The target is an AraC-type arabinose-binding/dimerisation domain-containing protein from Enterococcus, and the sequence shown may be one domain of it.

Target sequence: MPSYCQIISSALPLSLESIGNDWIQKTIERPNGYPLYHWVQTTSGEGEILIEGQTITLSEGQGILIPPHMPHSYKSIDSWHTCFATFNGTIQERIPKILGTDQWVLGENTTKFSYTQWIEETLEKYESHQINSLTTSKDVYSFLQQLSFGNVRTPMKIA

Starting binder sequence: SRIGAISVDFNEDDRENGEPMVEATLYDEDGRVAAVVRVPESQLPDDFQQWVQEGDMRRLTAFLEDYHARN

The two are predicted to dock like this:
């Protein structure tokens, strides 16, 4: 069941602009990028991200966080379904400090943290009217912090 | 504006006259339901899914409120 929510409170340090689950991912072309950080993760099937002259395959469970204004496009390879989130807030320009990089970041679910479960639980809070803007702001920080840990890696920068 | 959030549900089993329906719920700034709009998938703008994924409240609200007023 795909869902979308836009959170009004952008006055907090970090927040969500949109979030969704189990989308049939259509082709999106962003030759000028998108003005916010956003996460897209394969939930079933397979897709490709064309970014900085590279083709990155996202198999089931694999996701990418894309920085603001970085040109890219999405392409379905095999019945591609995704979950996604876009991030907002007054400190969004400081997200590179949280991540430890200003480049795109790959990630996937681990036994310690599941990005898909984070998205599912956040959507459930919206659907049950249990969302709290301060709690969401904290939870977004935790999401981004997990991408800075462990098994995530940044791409090699090509000059 | 007065709309603070939009929830969109694509469910292939949700049909009217054999056509898949999209259900959008518009919430005001207090988080209360302001409207529920049901749109046949065939009548959605080509960029509708992109607007949802980008959180394009302006375009989403404009289309949904116009559709709701006409239907």
């Amino acid at each position: 069941m795909p869902s979308y929510c836009q959170i009004i409170s952008s006055a907090l340090p970090l927040s969500l602009e949109s979030i969704g689950n189990d989308w049939i991912q259509k082709t999106i072309e962003r030759p000028n990028g998108y003005p916010l950080y956003h996460w897209v993760q394969t939930t079933s099937g397979e897709g490709e991200i064309l970014i900085e002259g590279q083709t990155i395959t996202l198999s089931e469970g694999q996701g990418i966080l894309i920085p603001p204004h970085m040109p890219h496009s999405y392409k379905s390879i095999d019945s591609w379904h995704t979950c996604f989130a876009t991030f907002n807030g007054t400190i969004q320009e400081r997200i590179p400090k949280i991540l430890g990089t200003d480049q795109w970041v790959l990630g996937e679910n681990t036994t310690k943290f599941s990005y898909t479960q984070w998205i599912e639980e956040t959507l459930e809070k919206y659907e049950s009217h249990q969302i709290n803007s301060l709690t969401t702001s904290k939870d977004v920080y935790s999401f981004l912090q997990q991408l800075s840990f462990g098994n995530v890696r940044t791409p090699m920068k090509i000059a | 504006s007065r709309i603070g959030a939009i929830s969109v549900d694509f469910n292939e089993d949700d049909r009217e006259n054999g056509e898949p329906m999209v259900e959008a719920t518009l919430y005001d700034e207090d988080g209360r339901v302001a409207a529920v709009v049901r749109v046949p998938e065939s009548q959605l703008p080509d960029d509708f899914q992109q607007w949802v994924q980008e959180g394009d409240m302006r375009r989403l609200t404009a289309f949904l409120e116009d559709y709701h007023a006409r239907n």

The structures and outcomes below all come from a computational model, so they are plausible predictions that nobody has checked by measurement.

The starting binder is the current lead, and every substitution is made in the binder. The first round combines Q53N and M57F. Gln53, on the first helix, makes a backbone hydrogen bond to the target's Ser18, a hydrogen bond to Gln25, and contact with Phe84. Met57, on the second helix, rests against Gln6. Is complex formation with the target favoured or disfavoured by this pair?

Disfavoured, the model predicts, so the lead stays as it was. Asn53 now touches Ile28 and makes a backbone hydrogen bond to Arg30, losing all three earlier partners. Phe57 keeps Gln6 and adds Ile8. Asn's shorter side chain may reach less well than Gln's, but the two changes came together, so neither can be blamed alone.

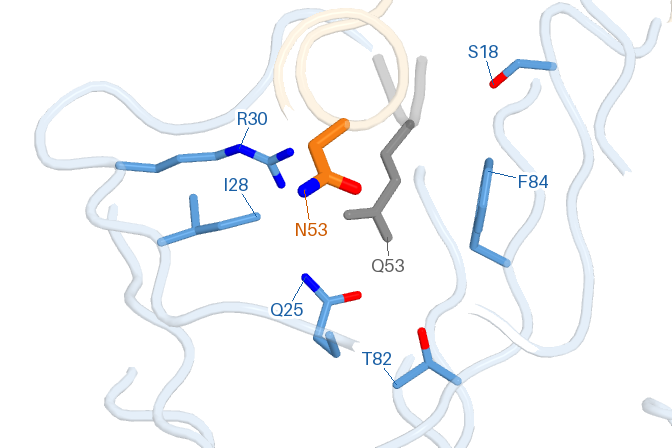
Close-up of Q53N, with the old side chain in gray, the new one in orange, and the target's Ser18, Gln25, Ile28, Arg30, Thr82 and Phe84 in blue. Dashes in these pictures mark polar contacts in a single prediction; only those that persist from model to model count as bonds in the text.

The next round puts a longer, positively charged side chain at the same helix position: Q53R, alone. Gln53 still has its bonds to Ser18 and Gln25 and its contact with Phe84. Which better describes the Q53R variant: a stronger predicted binder than the current lead, or a weaker one?

A much weaker one, by prediction, and the lead is unchanged. The model finds no placement it trusts, so there are no new contacts to read. One plausible reason is that Arg's added length and charge don't suit a spot where neutral Gln fits.

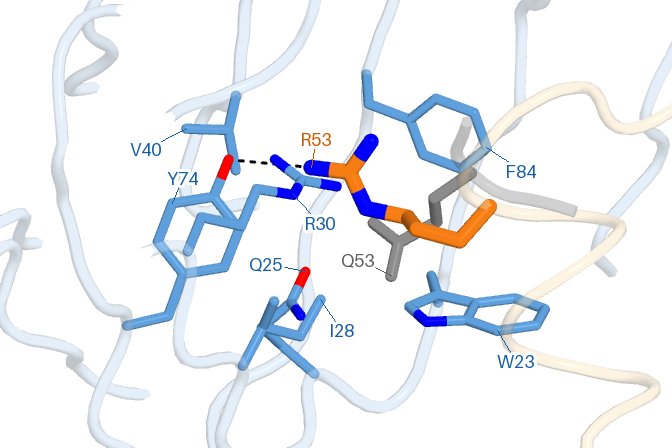
Close-up of Q53R with the target's Trp23, Gln25, Ile28, Arg30, Val40, Tyr74 and Phe84.

Now Q53W places a large aromatic ring there instead, again in exchange for Gln53's links to Ser18, Gln25 and Phe84. Is Q53W bad news for predicted binding?

Yes, very bad news: predicted binding drops sharply, and Gln53 stays. Once more the complex can't be placed reliably, so contacts offer no explanation. Trp is much bulkier than Gln and lacks its amide, which may be why it is poorly tolerated.

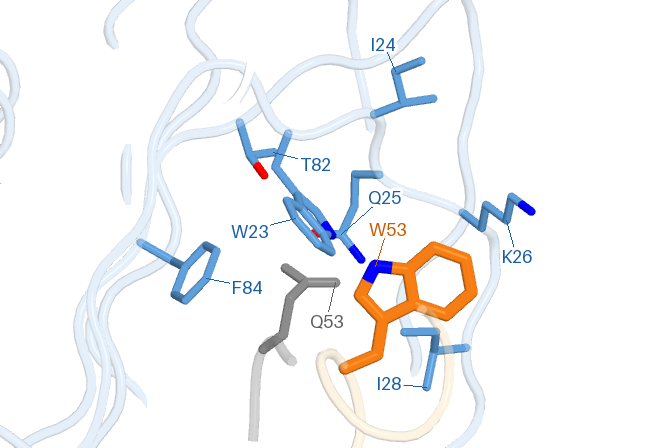
Close-up of Q53W with the target's Trp23, Ile24, Gln25, Lys26, Ile28, Thr82 and Phe84.

Attention moves to the first strand, where Val8 sits close to the target's Pro2 and Ser3 but makes only slight contact with them. The substitution is V8T, which keeps a similar size and adds a hydroxyl group. Would the binder be predicted to bind better or worse after V8T?

Better, so V8T is carried forward. Thr8 pairs backbone to backbone with Ser3 and makes a second hydrogen bond to that residue, although Phe10 loses its contact with Trp23. A polar side chain probably suits polar Ser3 better than Val's greasy one does.

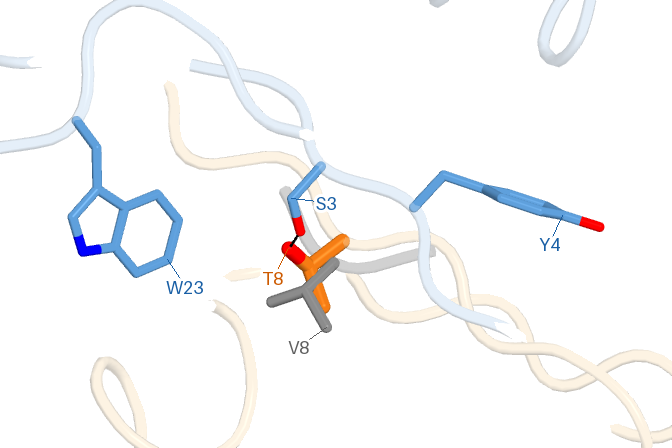
Close-up of V8T with the target's Ser3, Tyr4 and Trp23.

With Thr8 in place, Q53R is tried again. Gln53's partners are the same as before: Ser18 through its backbone, Gln25, and Phe84. Assuming this variant were built, would it be expected to beat the current lead at binding the target?

Probably not; it is predicted to fall far short, and the lead keeps Gln53. There is again no trustworthy placement, so the cause stays open. The change at position 8 hasn't made Arg any more acceptable here, which fits the idea that its size and charge are the difficulty.

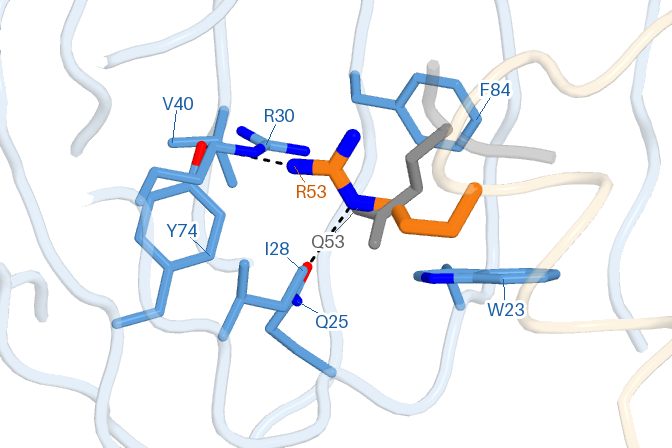
Close-up of Q53R, now beside Thr8, with the target's Trp23, Gln25, Ile28, Arg30, Val40, Tyr74 and Phe84.

One position earlier on the helix, Val52 rests against the target's Trp23. V52Y replaces it with a bigger side chain that carries an aromatic ring and a hydroxyl. Is complex formation favoured or disfavoured by V52Y?

Strongly disfavoured, according to the model, so Val52 remains. Tyr52 touches more of the target (Tyr4, Cys5, Gln6 and Trp23), yet the whole binder shifts. Gly4 now pairs with Ile8 instead of Ile7, and Ala5 trades Tyr4 and Gln6 for Ile7. The likely reason is bulk: Tyr may need more room than the lead's arrangement allows.

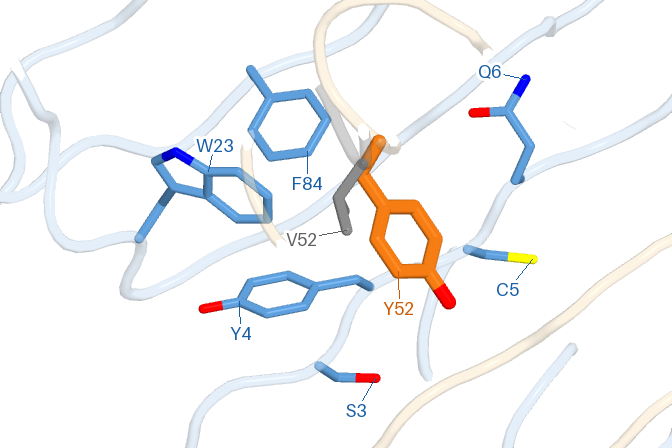
Close-up of V52Y with the target's Ser3, Tyr4, Cys5, Gln6, Trp23 and Phe84.

The next round changes two residues on the first helix, Q49V and E54W. Gln49 contacts Trp23 and Lys26. Glu54 forms a salt bridge with Arg30, makes a backbone hydrogen bond to Tyr34, and packs against both. Which better describes this double variant: a stronger predicted binder than the current lead, or a weaker one?

A weaker one, so neither change is kept. Val49 holds on to Trp23 but loses Lys26. Trp54 touches Ile28, Arg30, Tyr34 and Tyr74 and keeps the backbone bond, while Gln53 gains contact with Trp23. What has gone is the salt bridge, because Trp has no charge to offer Arg30. That loss may outweigh the added contact, though the pair can't be untangled.

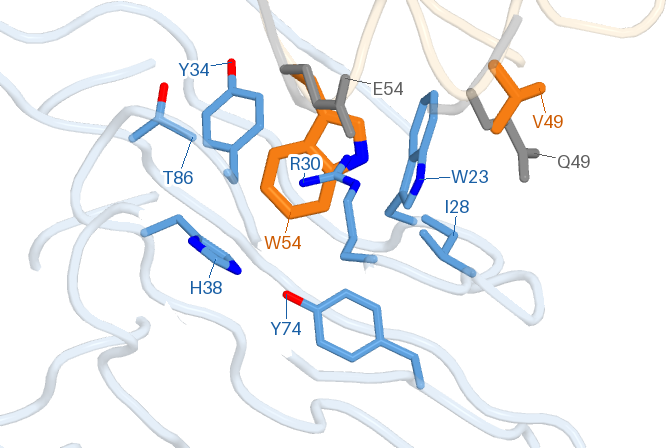
Close-up of E54W and Q49V with the target's Trp23, Ile28, Arg30, Tyr34, His38, Tyr74 and Thr86.

Gln50, also on the first helix, lies against Ile28. Q50W would swap its amide for a large aromatic side chain. Is Q50W bad news for predicted binding?

Yes, predicted binding suffers, and Gln50 stays. Trp50 loses Ile28 and comes only loosely near Glu29. Trp offers a greasy surface, but here it seems to find nothing to cover, so its size brings no visible benefit.

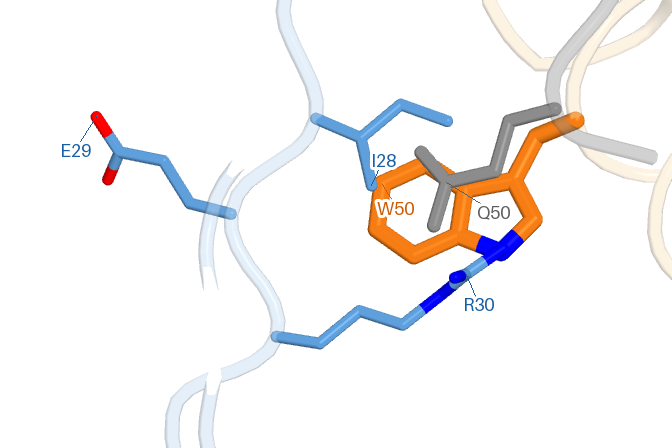
Close-up of Q50W with the target's Ile28, Glu29 and Arg30.

Asp46 sits in the loop before that helix, with only a faint contact to the target's Lys26. D46N removes its negative charge and leaves the size almost unchanged. Would the binder be predicted to bind better or worse after D46N?

Neither; it should be about the same, and the lead keeps Asp46. Asn46 has no lasting contact with the target. Asp and Lys carry opposite charges, but the original contact was so slight that there was probably little to lose.

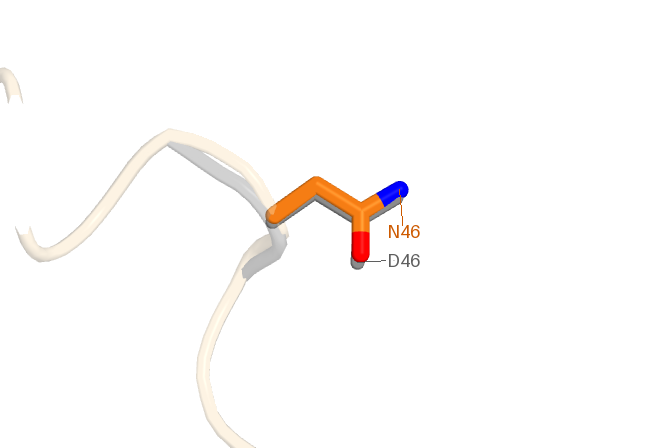
Close-up of D46N, where no target residue is close enough to be drawn.

Back on the first strand, Thr8 pairs with Ser3 backbone to backbone and makes a further hydrogen bond to it. T8R replaces it with a long, positively charged side chain. Assuming the T8R variant were built, would it be expected to beat the current lead?

Probably not; the model has it falling far short, so Thr8 stays. No dependable arrangement emerges, and the contacts can't say why. Arg's much greater size, its charge, or both may be unwelcome where a small neutral residue sits.

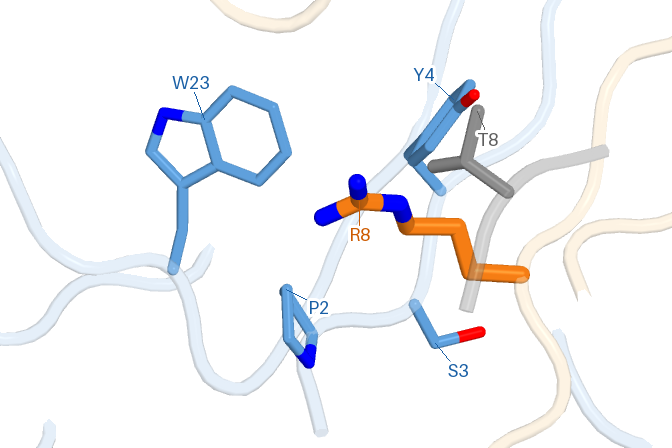
Close-up of T8R with the target's Pro2, Ser3, Tyr4 and Trp23.

Another paired round brings Y27Q, on the second strand, together with E54D, on the first helix. Tyr27 packs against the target's Tyr4. Glu54 has its salt bridge with Arg30, its backbone bond to Tyr34, and contact with both. Is complex formation favoured or disfavoured by the pair?

Disfavoured, by prediction, and both original residues stay. Gln27 gives up Tyr4 for a hydrogen bond to His129. Asp54 keeps the salt bridge, the backbone bond and its contact with Tyr34, but no longer packs along Arg30. Losing Tyr27's aromatic ring may matter, yet this round can't separate that from the shortened acid.

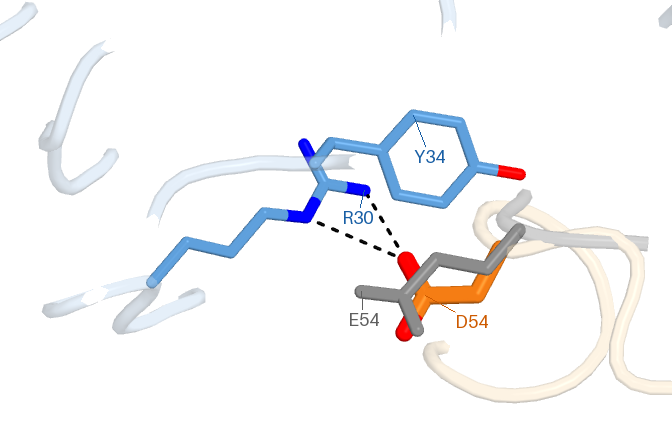
Close-up of E54D with the target's Arg30 and Tyr34.

Two first-strand residues change next, G4Q and S7Y. Gly4 pairs backbone to backbone with Ile7, while Ser7 only grazes Ser3 and Tyr4. Which better describes this double variant: a stronger predicted binder than the current lead, or a weaker one?

A stronger one, so both substitutions are carried forward. Gln4 keeps the pairing and adds a side-chain hydrogen bond to the backbone of Ile7. Tyr7 packs against Tyr4 and Glu127. Elsewhere, Phe10 and Gln53 gain contact with Trp23, while Thr8 keeps its backbone pairing but loses its other bond to Ser3. A larger side chain at position 7 probably covers more of the target, but the credit is still shared.

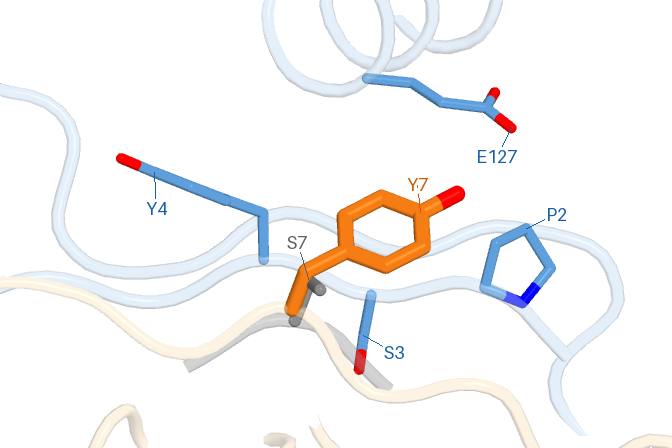
Close-up of S7Y with the target's Pro2, Ser3, Tyr4 and Glu127.

Y7T now changes position 7 alone, leaving Gln4 in place. Tyr7 is in contact with Tyr4 and Glu127. Is Y7T bad news for predicted binding?

Yes, predicted binding suffers, so Tyr7 stays. Thr7 still reaches Tyr4 but not Glu127, and Gln53 loses Trp23. Thr8 regains its second bond to Ser3, and Asp9 gains one to the backbone of Met1, without making up the difference. Thr is probably too small to cover what Tyr covers.

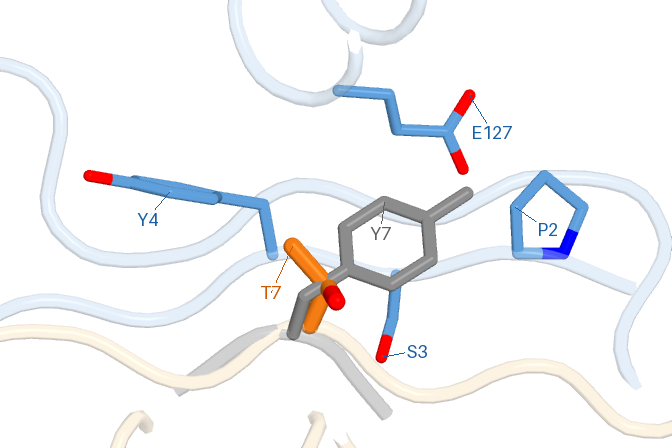
Close-up of Y7T with the target's Pro2, Ser3, Tyr4 and Glu127.

On the first helix, Gln49 now packs against Trp23 alone. Q49L exchanges its polar amide for a greasy side chain of similar size. Would the binder be predicted to bind better or worse after Q49L?

Better, and Q49L is carried forward. Leu49 touches Met1 as well as Trp23, and Tyr7 gains Tyr126, while Phe10 loses Trp23. A nonpolar side chain probably suits these two largely nonpolar neighbours better than Gln does.

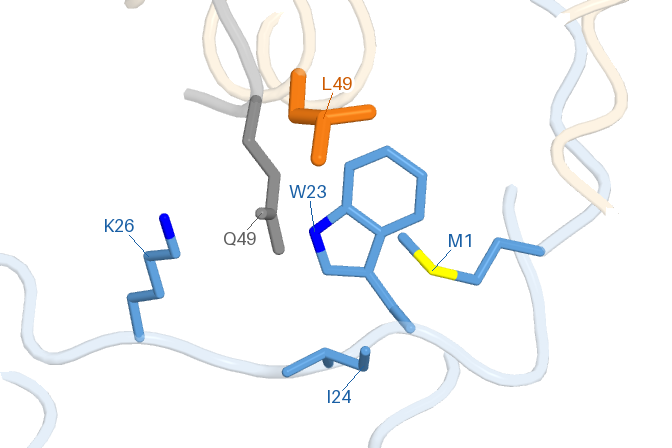
Close-up of Q49L with the target's Met1, Trp23, Ile24 and Lys26.

Tyr27, on the second strand, now uses its side chain to hydrogen-bond to the backbone of Glu127. Y27V removes both the ring and the hydroxyl. Assuming the Y27V variant were built, would it be expected to beat the current lead?

Probably not; it is predicted to fall far short, and Tyr27 stays. Val27 has no lasting contact with the target, and Tyr7 loses Tyr126, although Glu54 gains contact with Arg30. Val can't make the side-chain hydrogen bond, which likely accounts for part of the drop.

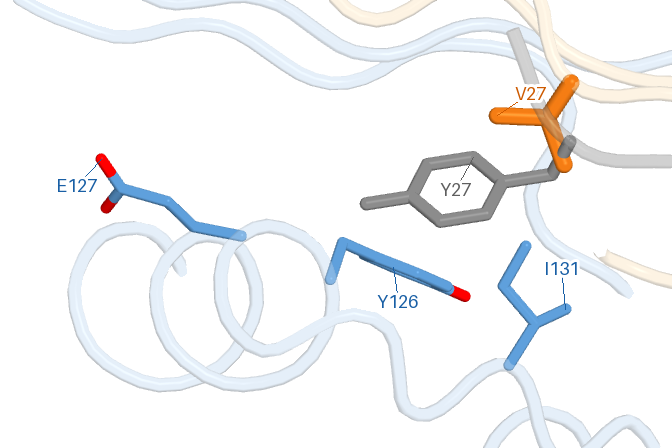
Close-up of Y27V with the target's Tyr126, Glu127 and Ile131.

Position 7 returns with Y7L, which keeps a greasy side chain but drops the aromatic ring. Tyr7 now packs against Pro2, Tyr4, Leu123, Tyr126 and Glu127. Is complex formation favoured or disfavoured by Y7L?

Disfavoured, the model predicts, so Tyr7 is retained. Leu7 touches Cys5, Tyr126 and Glu127, and the binder shifts: Gln4 pairs with Ile8 instead of Ile7 and loses its side-chain bond. Leu is smaller than Tyr and has no ring, so it probably fills this site less well.

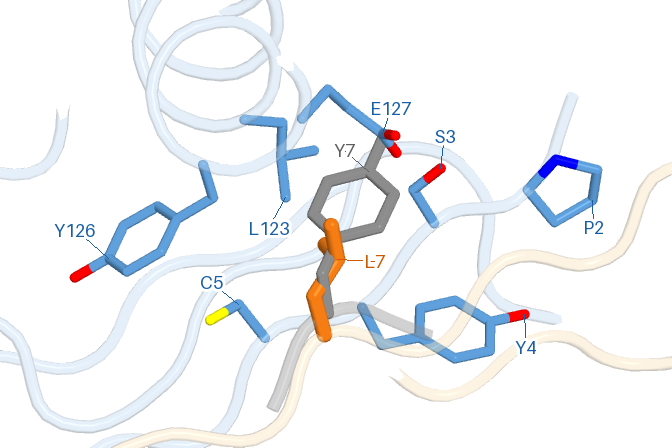
Close-up of Y7L with the target's Pro2, Ser3, Tyr4, Cys5, Leu123, Tyr126 and Glu127.

The best design overall is therefore the lead carrying G4Q, S7Y, V8T and Q49L, which is predicted to bind far better than the starting binder.

Best binder sequence: SRIQAIYTDFNEDDRENGEPMVEATLYDEDGRVAAVVRVPESQLPDDFLQWVQEGDMRRLTAFLEDYHARN

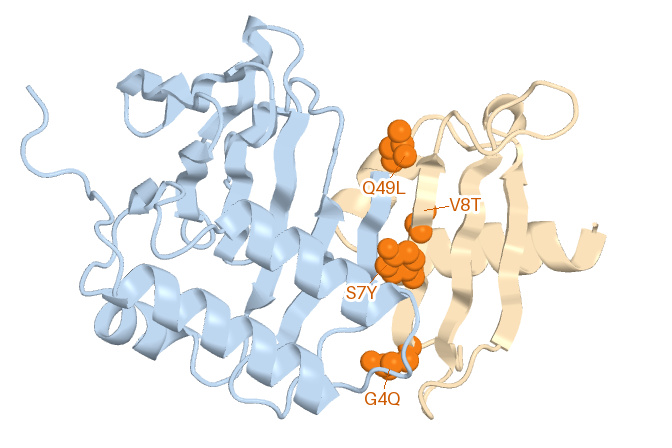
The whole final complex, with the target in pale blue, the binder in pale orange, and the side chains that differ from the start as orange spheres.

What does this target want from a binder? The predictions favor a first strand that pairs with the target's opening strand, and a first helix that covers Trp23 and reaches Arg30. On the strand, position 7 calls for a large aromatic side chain: Tyr outdid both Thr and Leu. Position 8 favors small, polar Thr over Val, and Arg is best avoided. Gln4 is a reasonable choice, but it was never tested apart from Tyr7. On the second strand, Tyr27 looks worth keeping, since Val was far worse and Gln also fell short, though alongside another change.

On the helix, position 49 favors greasy Leu beside Met1 and Trp23, and position 52 favors compact Val over bulky Tyr. Gln53 should stay: Arg and Trp were both strongly disfavoured, and Asn fared worse in a paired round. Glu54 is best kept for its salt bridge with Arg30, although both of its replacements were tested only in pairs. Gln50 is preferred to Trp, while the charge at position 46 hardly seems to matter. Above all, more contact is no guarantee: Tyr52 touched more of the target and was still predicted to bind far worse.